# Reading a minibinder's interface with a uS5 acetyltransferase

A phenylalanine on a helix, with aliphatic and charged residues around it, marked this site on the [ribosomal protein uS5]-alanine N-acetyltransferase from Gammaproteobacteria.

Target sequence: MRLSRQKLPRLFTDRLQVRLLEPHEADLMVRFRDENRDYLEPWEPLRRPDFFTAGFWEILLRLTIRDFRDGASACFVLLSPDDDEVLGVCNYTNIVRGTFQSCQLGYALAEKHQGKGIMFEALSITNKYMFDDLGLHRIMAGYLPHNERSGRLLERLGFEKEGLARKYLKINGQWEDHQLTSLINDAY

Starting minibinder, 86 residues: GLQEKLKKAFKEAVYLLEKAEREVEEHPEKTSEEKKALAKEARAIADAIQAGVDGGGLITVDEIDDLATVVPRAYMADEYPGRYFF

Co-folded model of the target and the binder:
């Protein structure tokens, strides 16, 4: 039984709208995933062919909205201000409350939007939302050690290294070590 | 209209469910008990929706939402930890 419903977030910067994507917008996500398939493949788990279809995303986006309302995740999509392009994603998953008050962060940005500070700008406001609006204490993020761009981004955002997780996730068909980091909400 | 969108969503969910069910059937030793349970739950929901449609009823938003919470999990259960798969 659901005990409450949360209003879906809409966050803005000068050049970004950041929110959950709705099922009728599945084509925007498919375009992002398809156009960036080769660029993202080394850094992500292997994707099934249906991952690149509108039908799959129409169903999956319903789950993401349900999970947000249930307090289980907040899977943000980075949109152009005109709602016509997905630039990337900032996915906060595995929200656990009680004495944990933590979640996990994964993110991806389109190849053509790299090098412009977009992900730093997005994560700055989405991290703030997770801390201030959702009241979390801690955000965890892991990255492949040779993914130096992600390491520098997380460090710049204030994440601190906590250790190496051996063979943490299967990325692009191979079990990979991850450097684990976390960001702590100073207000607690 | 709304019914056409709901019928489309139902069709897409059933398509993904059928793939999950095929994996359970063809590779039972490589599928978790969680995946098997999710696929059974999704099938029960899908069959109830189909029975209502066969009886001349309309598909509801709640029915599709319930199906959508189970089908993608069944489809991806053995590939991603928890809800981390985006």
């Amino acid at each position: 039984m659901r005990l409450s419903r949360q209003k879906l977030p809409r966050l803005f910067t000068d050049r970004l709208q950041v929110r959950l994507l709705e099922p009728h917008e599945a084509d925007l996500m498919v375009r992002f995933r398809d156009e960036n398939r080769d660029y993202l493949e080394p850094w992500e788990p292997l994707r099934r062919p249906d991952f690149f279809t509108a039908g799959f995303w129409e169903i999956l986006l319903r789950l993401t909205i349900r999970d947000f309302r249930d307090g289980a995740s907040a899977c943000f999509v980075l949109l152009s201000p005109d709602d016509d392009e997905v630039l990337g994603v900032c996915n906060y998953t595995n929200i656990v409350r009680g004495t944990f008050q933590s979640c996990q962060l994964g993110y991806a940005l389109a190849e053509k939007h790299q090098g412009k500070g977009i992900m730093f700008e997005a994560l700055s406001i989405t991290n703030k939302y997770m801390f201030d609006d959702l009241g979390l204490h801690r955000i965890m993020a892991g990255y492949l050690p040779h993914n130096e761009r992600s390491g520098r981004l997380l460090e710049r955002l204030g994440f601190e290294k906590e250790g190496l997780a051996r063979k943490y996730l299967k990325i692009n068909g191979q079990w990979e070590d991850h450097q684990l980091t976390s960001l702590i909400n100073d207000a607690y | 209209g709304l019914q056409e969108k709901l019928k489309k969503a139902f069709k897409e969910a059933v398509y993904l469910l059928e793939k999950a069910e095929r994996e359970v059937e063809e590779h039972p030793e490589k599928t978790s008990e969680e995946k098997k349970a999710l696929a059974k739950e999704a099938r029960a929901i899908a069959d109830a929706i189909q029975a209502g449609v066969d009886g001349g009823g309309l598909i509801t938003v709640d029915e599709i939402d319930d199906l959508a919470t189970v089908v993608p999990r069944a489809y991806m259960a053995d590939e991603y930890p928890g809800r981390y798969f985006f």

Every structure and binding verdict here came from computation, with nothing measured. Each mutant was built on and compared with the best design so far, called the reference.

## 1. P to I at position 72

Binder P72, in helix 3, rested against target I59 and L63. In this binder, isoleucine boosted predicted binding and was carried forward. I72 kept those partners and reached target F56 and L60, although binder R73 and M76 lost some packing. The larger nonpolar side chain probably filled this hydrophobic patch better, and removing proline may also have suited the helix.

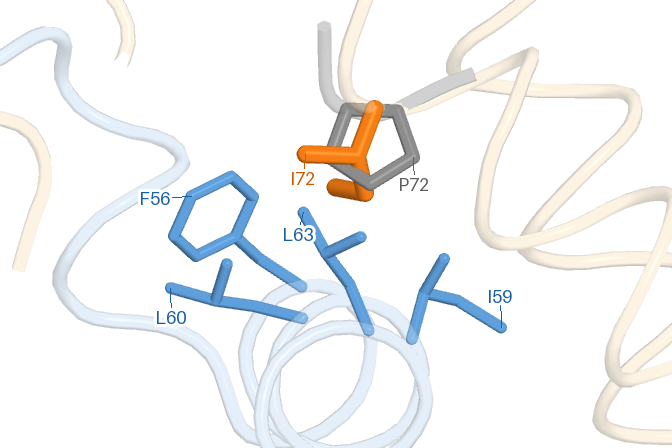
P to I at position 72, with the old side chain gray, the new one orange, and target F56, I59, L60 and L63 blue. Here and below, any dashes link polar atoms that lie close in one sampled model; a bond that most other predictions lack is treated as absent in the text.

## 2. A to K at position 9

Binder A9, in helix 1, only grazed target E58, I59 and R62. Following the mutation, the complex was predicted to be far less stable. K9 formed a salt bridge with E58 but sat near the positive R62, and binder E12 and L16 lost contact with target I59. Repulsion and crowding may have outweighed the new bridge.

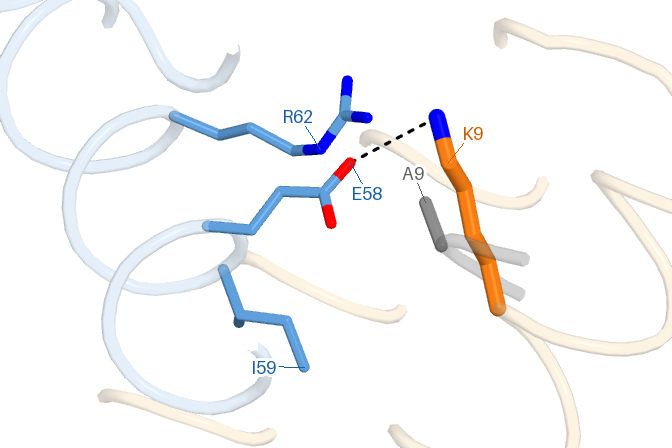
A to K at position 9, with target E58, I59 and R62.

## 3. D to E at position 65

Binder D65, in helix 3, formed a salt bridge with target R62. For modelled binding, glutamate was detrimental. E65 traded that bridge for a backbone hydrogen bond with target R66. The charge was unchanged, so side-chain length probably mattered.

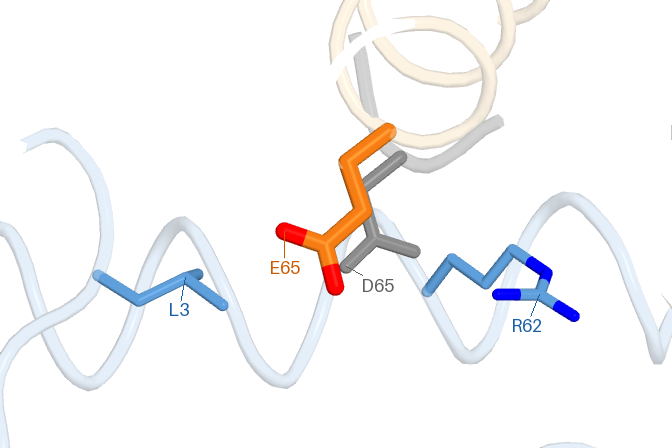
D to E at position 65, with target L3 and R62.

## 4. A to V at position 68 and F to E at position 86

Binder A68, in helix 3, touched target R62. The binder's terminal F86 lay against target W57, L60, T64, C75 and N91, with backbone hydrogen bonds to R33 and R47. Per the model, the pair probably impaired recognition severely. V68 touched target I59 instead, while E86 merely brushed P45 and R47. Losing the aromatic packing was a plausible cause, but neither mutation was tested alone.

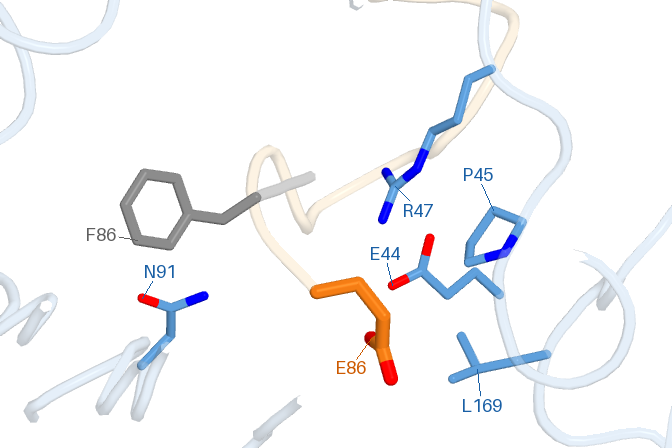
F to E at position 86, with the old binder overlaid on the new pose near target P45, R47, N91 and L169.

## 5. I to M at position 64

Binder I64, in helix 3, leaned on target R62. Methionine did not appreciably alter predicted binding, and the reference stood. M64 only skimmed target I59 and R62, while binder F85 gained contacts with target R47 and L169, perhaps compensating.

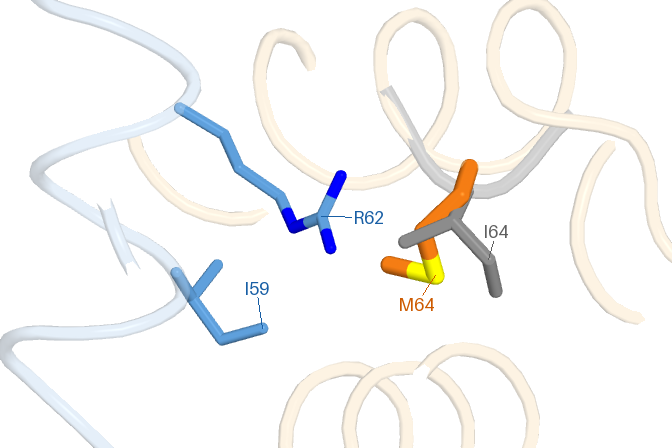
I to M at position 64, with target I59 and R62.

## 6. Y to K at position 75 and Y to V at position 84

Binder Y75, in helix 3, contacted target R48, D50 and F56 and hydrogen-bonded to D50. Y84, in the binder's tail loop, touched target L169. Following these mutations, the modelled complex was much less stable. K75 formed a salt bridge with D50 but lost R48 and F56, and V84 found no lasting partner. The new charge pair apparently could not replace the rings, though their separate contributions remained unknown.

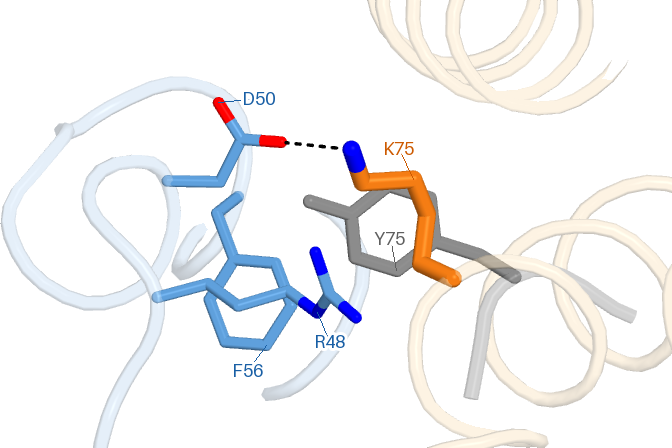
Y to K at position 75, with target R48, D50 and F56.

## 7. E to F at position 12

Binder E12, in helix 1, lay over target G55 and I59. For predicted binding, phenylalanine was essentially neutral and was not kept. F12 retained G55 and exchanged I59 for target F56, which looked like an even trade.

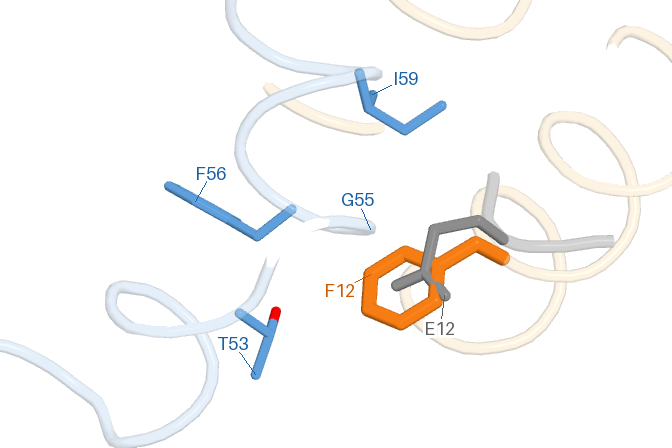
E to F at position 12, with target G55, F56 and I59.

## 8. T to V at position 69

Binder T69, in helix 3, sat against target L63. Per the model, valine probably enhanced recognition, and this mutant became the reference. V69 contacted both L63 and target R66, while binder E79 lost its packing against target R48. Replacing a hydroxyl with a methyl likely suited the leucine and the aliphatic stem of the arginine.

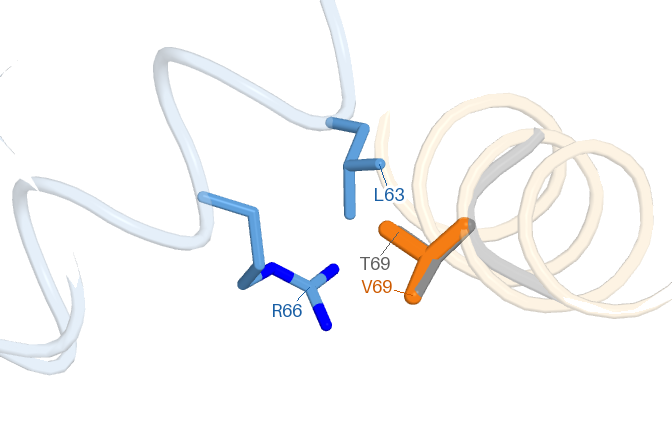
T to V at position 69, with target L63 and R66.

## 9. Y to R at position 84

In the binder's tail, Y84 now touched target P45 and L169 and made a backbone hydrogen bond with R47. Arginine left computed binding about the same, so tyrosine stayed. R84 lay against target T93, hydrogen-bonded to Q104 and made a backbone hydrogen bond with N91. These new contacts may have balanced the lost ones.

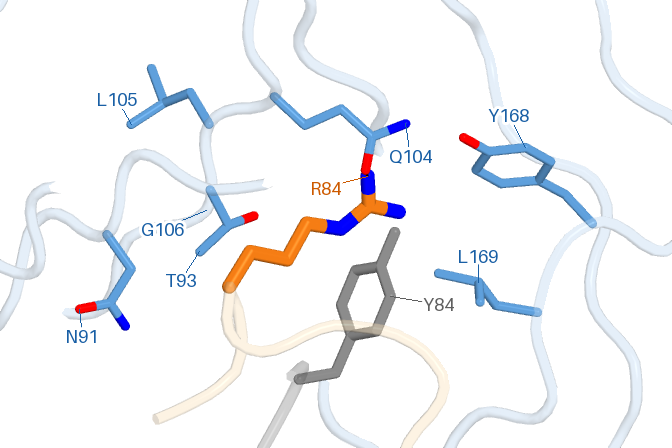
Y to R at position 84, with the old binder overlaid on the new pose near target N91, T93, Q104 and L169.

## 10. D to Y at position 66 and Y to L at position 84

Binder D66, in helix 3, formed a salt bridge with target R66, and Y84 still engaged target P45, R47 and L169. With both mutations, the complex was expected to be less stable. Y66 had no persistent contact, and L84 scarcely reached target N91. The missing bridge, the lost tail contacts or both could have been responsible.

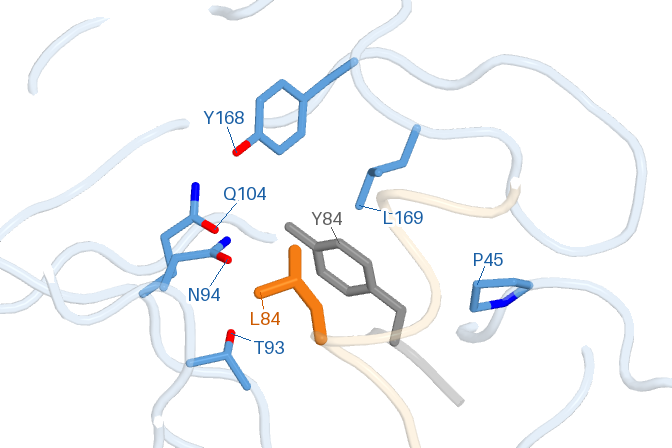
Y to L at position 84, with target P45, T93, Q104 and L169.

## 11. A to F at position 68 and I to V at position 72

In binder helix 3, A68 touched target R62, and I72 covered F56, I59, L60 and L63. For predicted binding, the combination was strongly detrimental. The binder could not be placed reliably, so no contacts explained the result. Crowding at 68 and underfilling at 72 were only guesses.

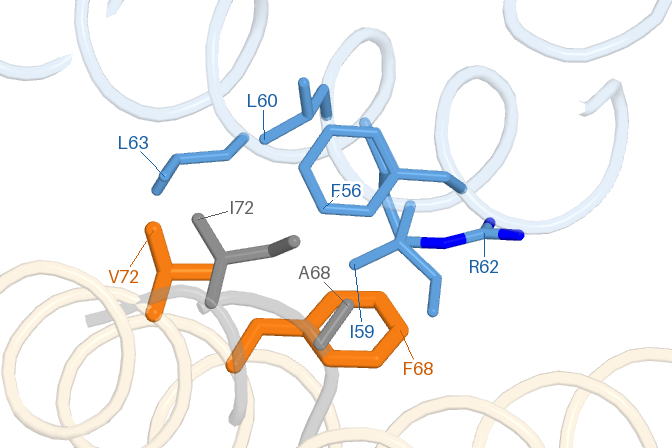
A to F at position 68 and I to V at position 72, with target F56, I59, L60, R62 and L63.

## 12. I to M at position 72 and Y to F at position 84

Binder I72 occupied the hydrophobic patch, while Y84 met target P45, R47 and L169. Per the model, the pair probably improved recognition, and both mutations entered the reference. The binder shifted, with M72 keeping the patch contacts and F84 moving onto target F51 and F56. Binder A68, Y80 and R83 gained contacts with target I59, Q104 and P45, respectively. A flexible methionine and a less polar ring may have allowed a better fit, but neither could be credited alone.

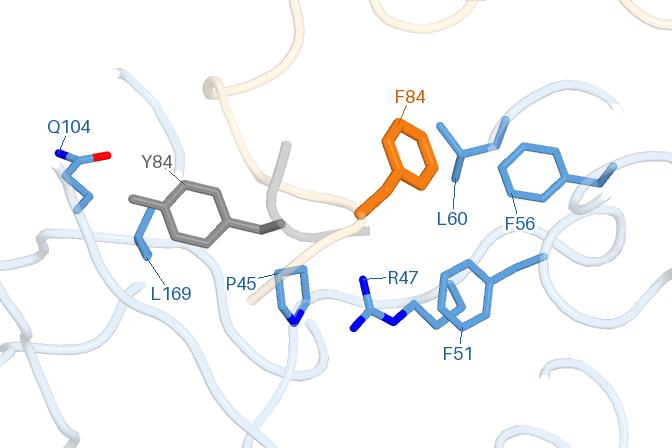
Y to F at position 84, with target P45, F51, F56 and L169.

## 13. L to V at position 16

Binder L16, in helix 1, nestled against target F56 and I59. In this binder, valine reduced predicted binding. V16 made no consistent contact, and binder Y15 lost its hydrogen bond to target D50. Valine was probably too short to reach the patch.

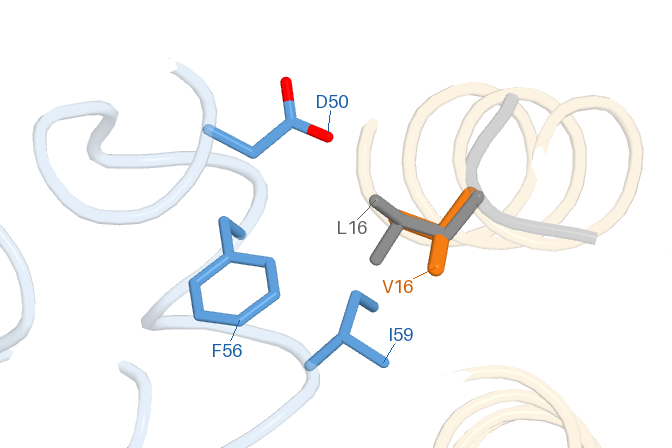
L to V at position 16, with target D50, F56 and I59.

## 14. V to E at position 69

Binder V69 contacted target L63 and R66 from helix 3. Following the mutation, the modelled complex was less stable. E69 kept L63 and formed a salt bridge with R66, but the pose moved. Helix 1 gained some contacts, while binder Y15, A68 and R73 lost others. As with threonine, a polar group beside L63 seemed less suitable than valine.

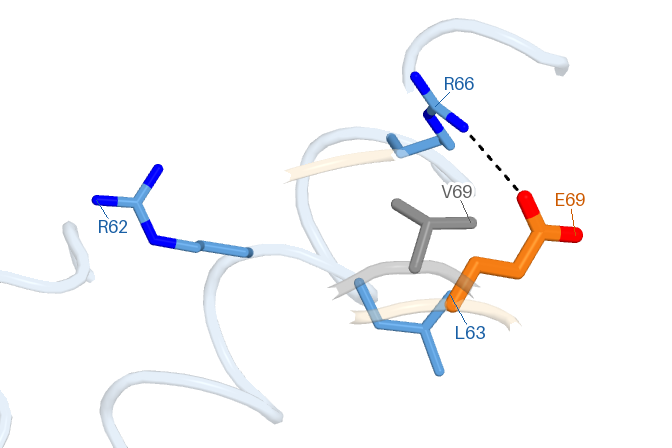
V to E at position 69, with target R62, L63 and R66.

## 15. D to P at position 65 and V to I at position 69

In binder helix 3, D65 paired with target R62, and V69 touched L63 and R66. For computed binding, these mutations were highly detrimental. No dependable pose emerged to show why. Proline removed the charge and might have distorted the helix, but isoleucine's share was unknown.

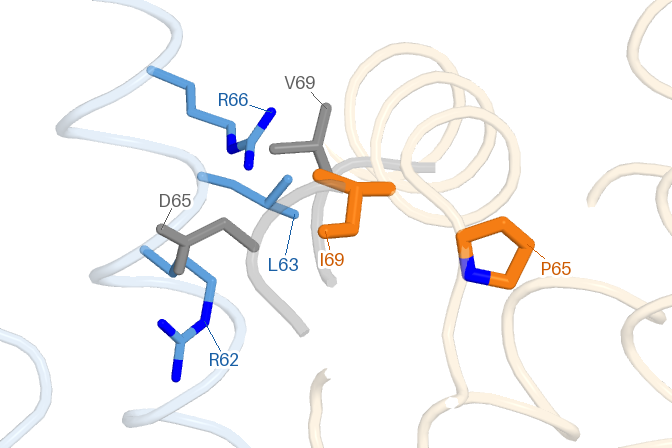
D to P at position 65 and V to I at position 69, with target R62, L63 and R66.

## 16. E to H at position 12 and F to Y at position 85

Binder E12 touched target G55 and I59. In the tail, F85 lay against target L60, T64, C75, N91 and T93, with a backbone hydrogen bond to N91. Per the model, the pair probably left recognition intact, and the reference stayed. Both new residues kept the old contacts, which likely explained the tie. Elsewhere, binder F86 gained target G106 and F84 lost target F51.

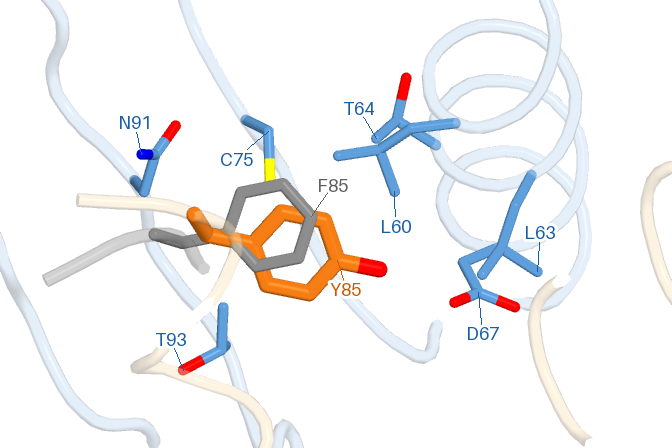
F to Y at position 85, with target L60, T64, C75, N91 and T93.

## The final design and what the predictions favored

Mutant 12 was the best overall, predicted to bind far better than the start and with a confidently modelled interface. It carried T to V at position 69, P to M at position 72 and Y to F at position 84.

Final sequence: GLQEKLKKAFKEAVYLLEKAEREVEEHPEKTSEEKKALAKEARAIADAIQAGVDGGGLITVDEIDDLAVVVMRAYMADEYPGRFFF

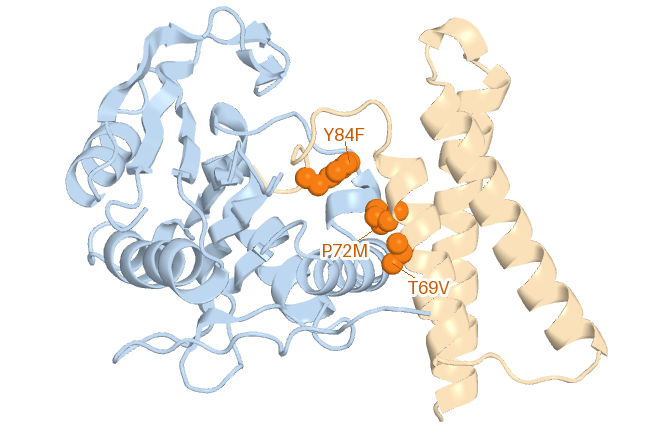
The final complex, with the target pale blue, the binder pale orange and side chains that differ from the start as orange spheres.

The predictions favored nonpolar coverage of target F56, I59, L60 and L63, using leucine at binder position 16, valine at 69, and isoleucine or methionine at 72. Around that patch, binder D65 and D66 paired with target arginines, and Y75 spanned target R48, D50 and F56. The best design also had an aromatic tail at 84 to 86, although the evidence for 66, 75 and 86 came only from double mutants. Positions 12 and 64 tolerated the replacements tried, as did 85, and 84 accepted arginine.

The same predictions argued against shortening L16, lengthening D65, or placing lysine at 9 or glutamate at 69, even for a new salt bridge. Bulk at 68 and proline at 65 were also suspect, though neither was tested alone.